Designing an antibody Fv against a GNAT family N-acetyltransferase

The target was a GNAT family N-acetyltransferase from the Terrabacteria group. The site ran from an acidic helix, across a neighbouring helix and its loop, to a patch rich in arginine.

The target sequence: MISRFLADESYWAEGRPRDLVERSIANSLNLGLYEDDRQLGFARVVTDRATFAWICDVLILSEARGKGLGTWLMECVIDHPDLHGLRRFMLVTRDAHEVYRRVGFTELPYPSRIMVRQDRSTSG

The starting Fv: VH: EVQLQQSGTVLARPGASVKMSCEASGYTFTVQYFHWVKQRPGQGLEWIGAIRLRSGITSYIQKFKGKAKLTAVTSTTSVYMELSSLTNEDSAVYYCTLQDYVEEQIYWGQGTLVTVSA VL: EIVLTQSPVTLSVTPGDSVSLSCRASRDDMLPVHWFQQTSHESPRLLIKYNNKRNSGIPSRFSGSGSGTDFTLSINSVETEDFGMYFCQQSGLRTATFGGGTKLEIK

Modelled complex:
Amino acid sequence: MISRFLADESYWAEGRPRDLVERSIANSLNLGLYEDDRQLGFARVVTDRATFAWICDVLILSEARGKGLGTWLMECVIDHPDLHGLRRFMLVTRDAHEVYRRVGFTELPYPSRIMVRQDRSTSG
Amino acid sequence: EVQLQQSGTVLARPGASVKMSCEASGYTFTVQYFHWVKQRPGQGLEWIGAIRLRSGITSYIQKFKGKAKLTAVTSTTSVYMELSSLTNEDSAVYYCTLQDYVEEQIYWGQGTLVTVSA
Amino acid sequence: EIVLTQSPVTLSVTPGDSVSLSCRASRDDMLPVHWFQQTSHESPRLLIKYNNKRNSGIPSRFSGSGSGTDFTLSINSVETEDFGMYFCQQSGLRTATFGGGTKLEIK
Repeated sequence: MISRFLADESYWAEGRPRDLVERSIANSLNLGLYEDDRQLGFARVVTDRATFAWICDVLILSEARGKGLGTWLMECVIDHPDLHGLRRFMLVTRDAHEVYRRVGFTELPYPSRIMVRQDRSTSG
Repeated sequence: EVQLQQSGTVLARPGASVKMSCEASGYTFTVQYFHWVKQRPGQGLEWIGAIRLRSGITSYIQKFKGKAKLTAVTSTTSVYMELSSLTNEDSAVYYCTLQDYVEEQIYWGQGTLVTVSA
Repeated sequence: EIVLTQSPVTLSVTPGDSVSLSCRASRDDMLPVHWFQQTSHESPRLLIKYNNKRNSGIPSRFSGSGSGTDFTLSINSVETEDFGMYFCQQSGLRTATFGGGTKLEIK
């Protein structure tokens, strides 16, 4: 189910191979957002479950957007038992800052302390 | 506009317990922690602990573990602090506070005065 | 446990003086500092948030600076309504720490 969801909404548009998607899910903590038995959203968290979490792939189906579900999904992530007591949650967002602020994220207080080694996406 | 309304003055005897409340109004529901702060007369601010409204998850400074108990009721947007085994050292004003990361504000209740006397 | 140390404990000045109040954290947790004023028996008032951002309605004579472990609140040309207590605070989501406070009093 999750692989089909990701390929249809986010990763299929970017051209990611299915085996790459499956490996990322297998090595992450995953949360699905459901209405009855229909999945409306998905969040993937890369974490050691002890010190740090990186919030990846936060997705809401296009027909389910605008209903506060992104915020609710993030509430479920930060309340997940395996993520209790982590010192730091991090993410990258282009235009959903307010959603994440509602769950306690802020911009970096010291941006120069965070470095990135960046390459292109694998779409193609 | 966000307001934190705290319960009124409490007079108590040593050994008793007291429960005080903090009710938020004008608040857009978000995932946030309500904090409790102690201030004895003429003294500074001392953090007690925090509770997340929807989940009830709590955090306490070690000094107040077993002394303070935080609870929450989501339907009324209210949090409560119970102090047990009161002594004269517990006589203080107790504030609830709430940090709003969207509006970048920190709201304070008006305080609850607790007086413990024999 | 993190400690915020404020200095001086008391600062006696004449209206019109400019002053700096210090707040030092015992370690660098990559958290910002907020500054509060308490001039009466009422709740503290937020002055400066996130190290250097003035809260709405706060006069421009108040400013904040600093990073890491050393933070400063500056008051240019102190006015009579400025006398009182000043506290710094650092907080994560579910924890907070206050400094011991600085009393600003008239000389």

Every structure and outcome here was computed from a model of the interface, and none was measured. H: and L: mark the binder's heavy and light chains, target residues have no prefix, and numbering is sequential along each chain.

At the start, H:R52 and H:R54 formed salt bridges with D79 and E75, while L:D28 and L:D29 paired with R113 and R87. Between these charged regions, H:Y101 lay against G104 and T106, and H:V102 against E98, R101 and R102. In each round a script made changes to the incumbent, the best design so far.

Round 1. L:D28N was predicted to bind far more weakly than the starting design, which remained the incumbent. This CDR-L1 aspartate had paired with R113, and with asparagine the complex could not be placed reliably. Asparagine has nearly the same shape but no charge, so the charge was probably what mattered.

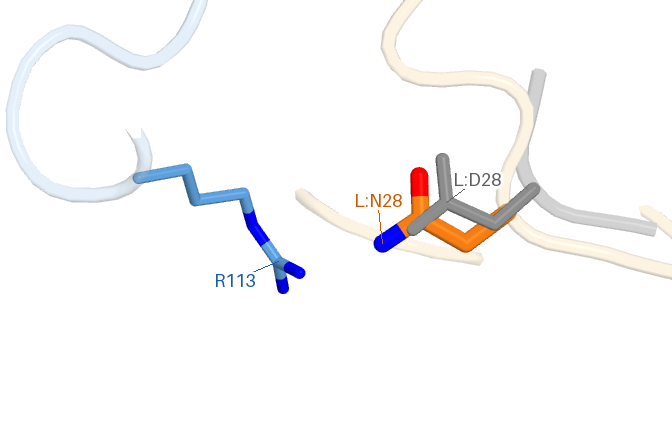
L:D28N is shown beside R113, with the old side chain gray, the new one orange and the target blue. In every panel, a dashed line is a polar contact in that particular model; some don't hold up in repeat predictions, and the text doesn't count them.

Round 2. L:P32V outperformed the incumbent in silico and replaced it. The CDR-L1 proline had made no lasting contact, whereas valine rested against P109. Nearby, L:D29 gained a salt bridge and a backbone hydrogen bond to R88, and L:M30 settled against that arginine too. Removing the rigid proline may have let the loop fit more closely.

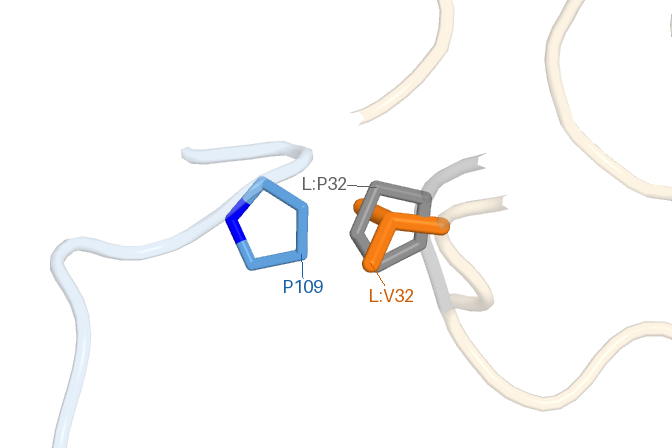
L:P32V is shown with the target's P109.

Round 3. H:I57V + H:Q99R + H:I106F + L:R94W was expected to be a stronger binder, and all four changes were carried forward. In CDR-L3, tryptophan lay against H84, to which arginine had hydrogen bonded. The smaller H:V57 in CDR-H2 shifted from D79 to H84, while the CDR-H3 positions had no steady contact before or after. H:R54 also gained a bridge to D79, and L:Y50 reached T106. An aromatic ring plausibly suited the histidine, but no change was tested alone.

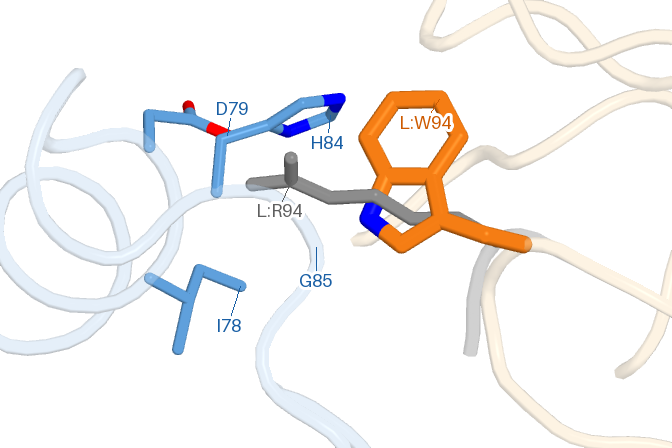
L:R94W is shown with I78, D79, H84 and G85.

Round 4. H:V102F + L:D29E + L:Y50M + L:W94I underperformed in silico and was dropped. Phenylalanine in CDR-H3 added E98 to its contacts with R101 and R102, but glutamate kept only R87, letting go of R88. Replacing the light chain's aromatic rings removed their contacts with T106 and H84. Those losses seemed to outweigh anything the phenylalanine offered.

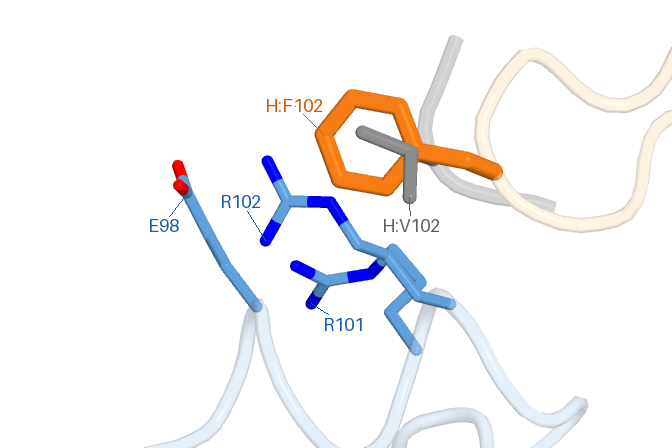
H:V102F is shown with E98, R101 and R102.

Round 5. H:R52Y + H:Y101G + L:D29E + L:L31Y was expected to hurt badly, so the incumbent stayed. H:Y52 touched and hydrogen bonded to D79, but a neutral ring could not reproduce arginine's bridges to E75 and D79. Glycine gave up G104 and T106, and glutamate lost the R88 salt bridge. L:Y31 kept the hydrogen bond to Y110, which ran through the backbone.

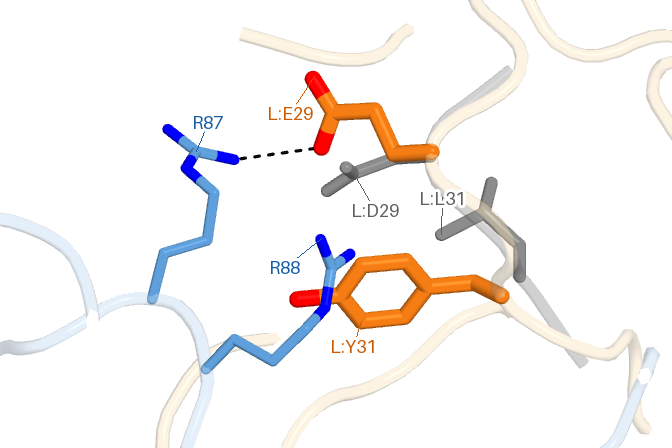
L:D29E and L:L31Y are shown with R87 and R88.

Round 6. H:V102G + L:V32L performed about the same in silico, and the incumbent was retained. Glycine only grazed R101 and R102, where valine had packed, while leucine kept P109 and added T106. H:Y101 traded T106 for R102, and L:N51 lost its hydrogen bond to Y110. Either the lost contacts mattered little or the gains offset them.

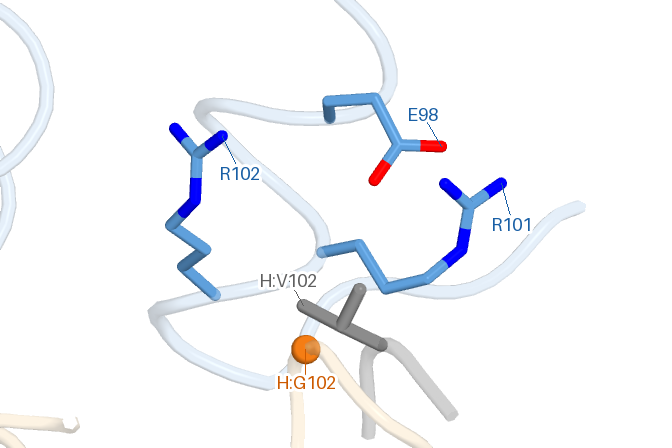
H:V102G is shown beside E98, R101 and R102.

Round 7. L:L31V + L:V32I + L:Y50F + L:W94F was predicted to bind more weakly and was set aside. These conservative changes kept their respective partners, Y110, P109, T106 and H84. Elsewhere, H:R54 lost its bridge to D79 and L:D29 its backbone hydrogen bond to R88. The contacts at the changed positions did not explain the decline.

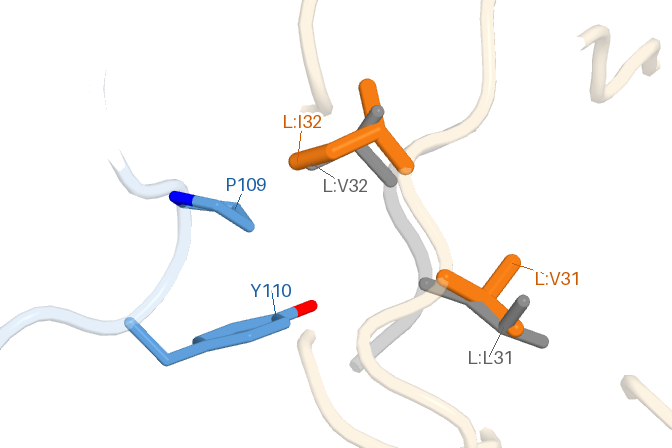
L:V32I and L:L31V are shown with P109 and Y110.

Round 8. With H:V31Q + H:V57Q + H:V102K + L:D29W, the Fv was expected to be a much weaker binder, and it was discarded. It docked differently: H:Q31 in CDR-H1 met W72 instead of R102 and V103, H:Q57 left H84, and H:K102 moved from R101 and R102 to K67. Tryptophan lay against G85, with no charge to offer R87 and R88. The new pose made individual effects hard to separate.

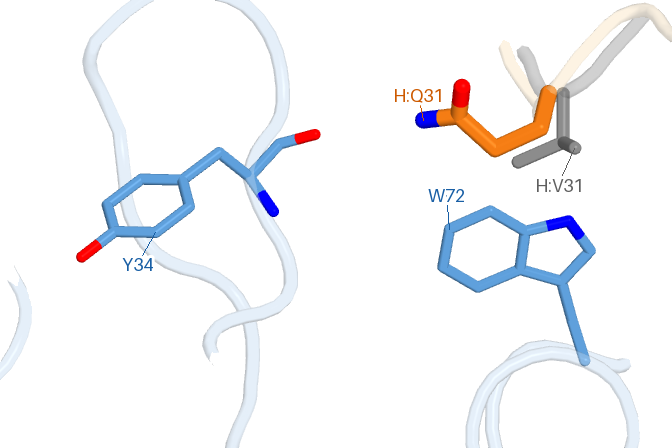
H:V31Q is shown with the target's Y34 and W72, with the old binder laid onto the new pose.

Round 9. H:R54A + H:V102P + L:D29S + L:L93T underperformed by a wide margin in silico and was not kept. Alanine lost the bridges to E75 and D79, and serine lost those to R87 and R88, keeping just the backbone bond to R88. Proline held R102 but not R101, and threonine gave up a faint touch on V103 and G104. Removing charge pairs on both sides of the site was the likeliest cause.

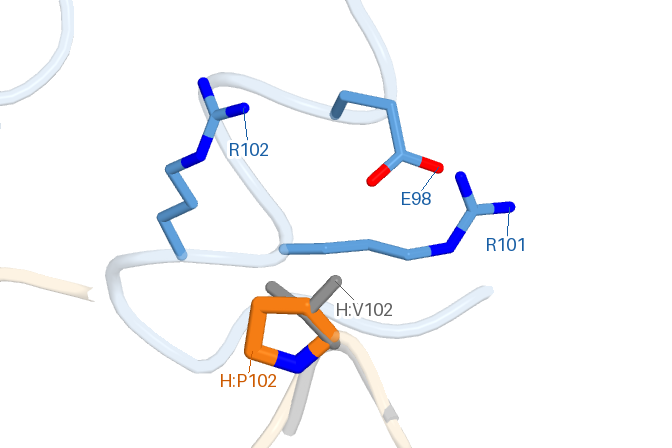
H:V102P is shown with E98, R101 and R102.

Round 10. Together, H:R54Y + H:V102R were expected to hurt, and neither was adopted. Tyrosine made no lasting contact where arginine had paired with E75 and D79. The new H:R102 still touched the target's R102, but brought positive charges together. Lost attraction and added repulsion could both have contributed.

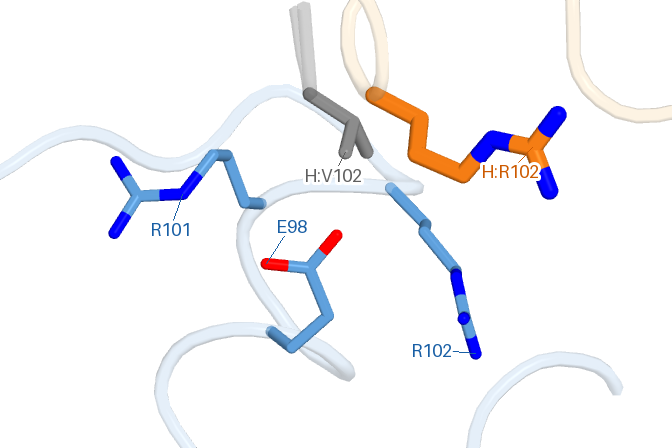
H:V102R is shown with the target's E98, R101 and R102.

Round 11. L:D29G was predicted to bind more weakly, leaving the incumbent in place. Glycine lost the bridges to R87 and R88, along with the backbone hydrogen bond to R88. Because this change came alone, it pointed directly to the aspartate, which probably both matched the arginines' charge and helped position the loop.

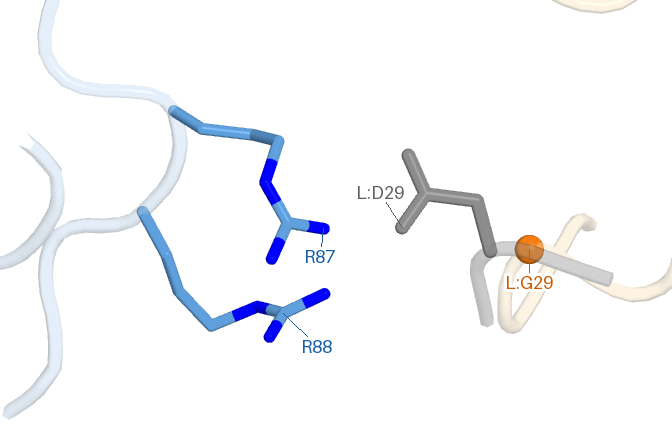
L:D29G is shown beside R87 and R88.

Round 12. H:V31P + H:Y101N + H:V102L + L:N51E underperformed heavily in silico and was dropped. Proline lost R102 and V103, and glutamate in CDR-L2 merely brushed Y110, to which asparagine had hydrogen bonded. CDR-H3 stayed engaged: H:N101 kept G104 and exchanged T106 for R102, bonding to its backbone, while H:L102 lay against E98 and R101. These new contacts apparently could not make up for the losses.

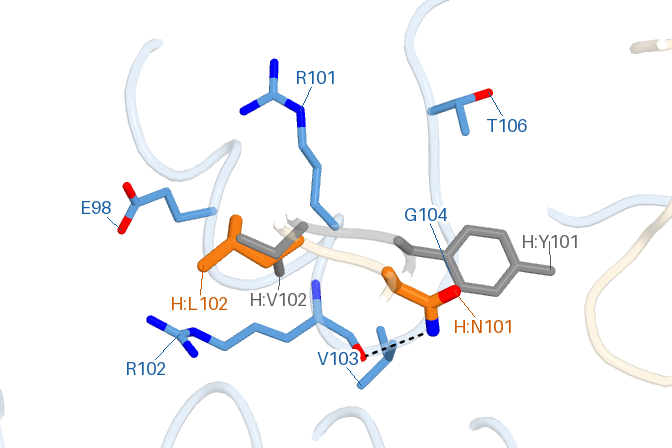
H:Y101N and H:V102L are shown with E98, R101, R102, V103, G104 and T106.

Round 13. The design carrying H:R54H + H:V57T + L:L31V + L:Y50V was expected to be a weaker binder, so the incumbent stood. Histidine, shorter than arginine and mostly neutral, did not hold E75 or D79. Threonine scarcely reached H84, and L:V50 lost T106. L:V31 kept the backbone bond to Y110, but L:D29 lost its own to R88, as in round 7, which also included L:L31V.

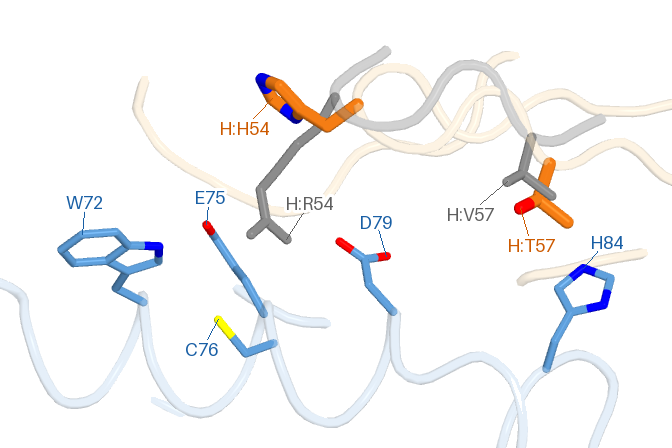
H:R54H and H:V57T are shown with W72, E75, C76, D79 and H84.

Round 14. H:R54Y + H:Y101F + L:M30L + L:N51P was predicted to bind much more weakly and was rejected. H:Y54 again lost the acidic helix, and phenylalanine kept G104 but not T106. Leucine held Y110 and added R113, while L:Y50 moved from T106 to P109 and Y110. Proline removed the L:N51 hydrogen bond to Y110, and framework residue L:G68 lost its backbone bond there too, suggesting a disturbed fit around that tyrosine.

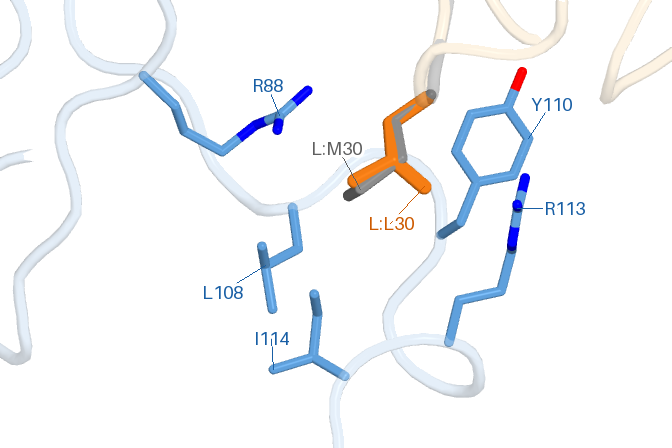
L:M30L is shown with R88, L108, Y110, R113 and I114.

Round 15. H:Y33F + L:A96L was expected to help, and the result became the incumbent. The CDR-H1 tyrosine had only skimmed I78 and D79, whereas phenylalanine packed against I78, perhaps because a ring without a hydroxyl better suited that nonpolar side chain. The CDR-L3 position had no steady contact either way, though an indirect effect remained possible. H:R52 gained packing against E75, H:V57 against D79, and H:S55 hydrogen bonded to D79. Meanwhile, H:R54 let go of D79, H:Y101 of T106 and H:V102 of R101, so those contacts appeared dispensable.

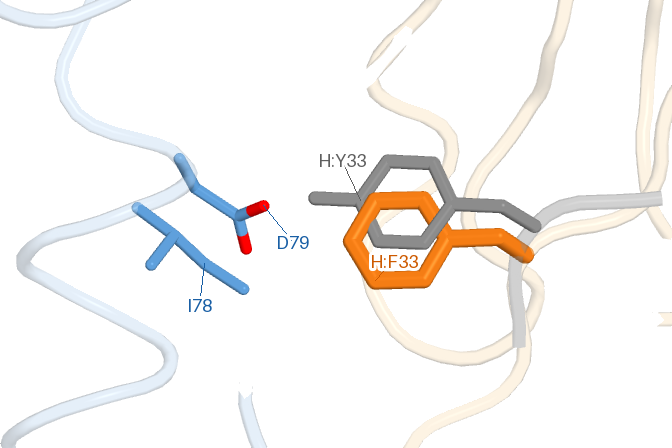
H:Y33F is shown beside I78 and D79.

Round 16. H:R54F + L:D29E + L:M30F + L:Y50L greatly underperformed the new incumbent in silico and was discarded. H:F54 lost the E75 bridge, leucine lost T106, and L:N51 no longer bonded to Y110. Glutamate still paired with R87 and R88, but without the backbone bond. L:F30 kept all of methionine's partners and added P109, which evidently did not compensate.

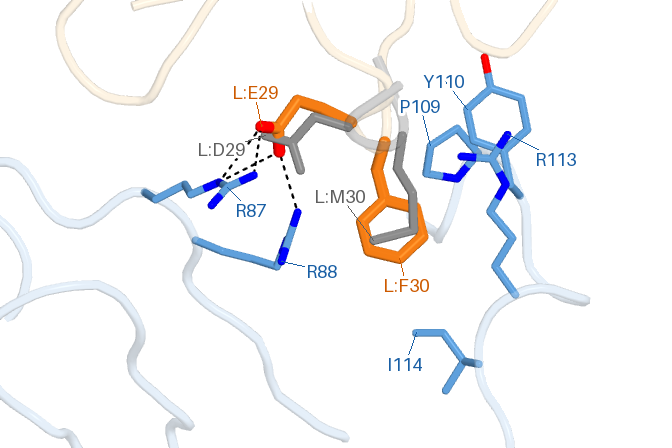
L:M30F and L:D29E are shown with R87, R88, P109, Y110, R113 and I114.

Round 17. H:F33Y + H:V57I + L:M30L + L:N52S was predicted to bind more weakly and was not adopted. The restored tyrosine again hardly reached I78, while isoleucine kept D79. Branched leucine held Y110 and R113 but lost R88 and I114, which the flexible methionine had reached. Neither L:N52 nor L:S52 made steady contact. L:L93 also left I78 for F89, so poorer packing around I78 and R88 was a plausible explanation.

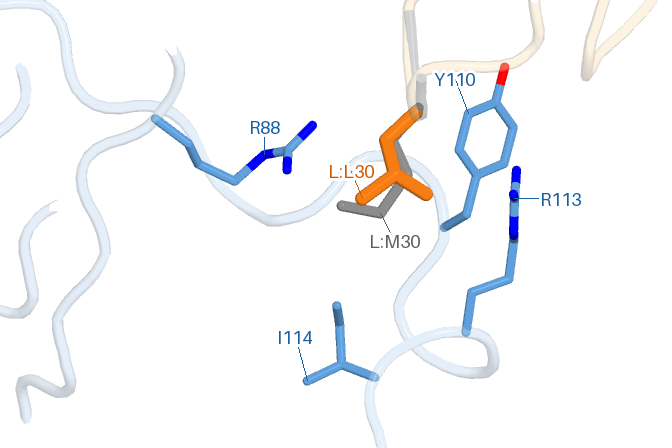
L:M30L is shown with R88, Y110, R113 and I114.

The best design was the one from round 15, predicted to bind far more tightly than the start. It carried H:Y33F + H:I57V + H:Q99R + H:I106F + L:P32V + L:R94W + L:A96L.

Its sequence: VH: EVQLQQSGTVLARPGASVKMSCEASGYTFTVQFFHWVKQRPGQGLEWIGAIRLRSGVTSYIQKFKGKAKLTAVTSTTSVYMELSSLTNEDSAVYYCTLRDYVEEQFYWGQGTLVTVSA VL: EIVLTQSPVTLSVTPGDSVSLSCRASRDDMLVVHWFQQTSHESPRLLIKYNNKRNSGIPSRFSGSGSGTDFTLSINSVETEDFGMYFCQQSGLWTLTFGGGTKLEIK

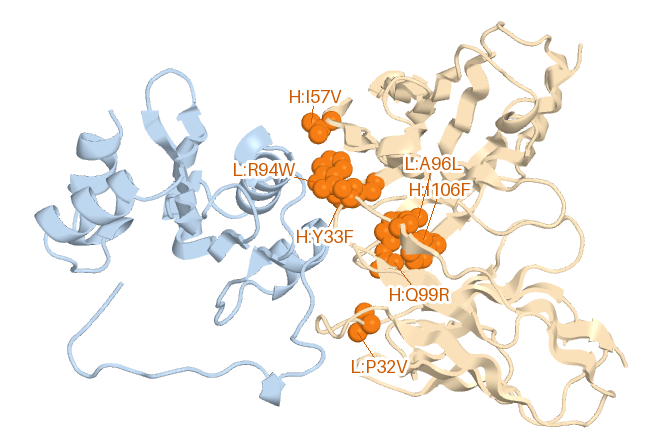
The whole final complex is shown with the target pale blue, the binder pale orange and the side chains that differ from the start as orange spheres.

So what did this target want from a binder? Above all, the predictions favored complementary charge on both sides of the site. Aspartates at L:28 and L:29 faced R113, R87 and R88, and each was supported by a change made alone. Arginines at H:52 and H:54 faced the helix bearing E75 and D79, although their support came only from combined changes.

Between those anchors, the predictions favored close, largely nonpolar packing. Valine at L:32 against P109 was the clearest case. Grouped changes also suggested phenylalanine at H:33 against I78, tryptophan at L:94 against H84, tyrosines at L:50 and H:101 against T106 and G104, and valine at H:31 against V103. Around Y110, they favored methionine at L:30 and a hydrogen-bonding asparagine at L:51.

The models argued against neutralizing the charged anchors and, less directly, against lengthening L:D29 to glutamate, putting positive charge at H:102, or placing proline at H:31 or L:51. Extra packing did not rescue any modelled design that had given up one of those anchoring charges.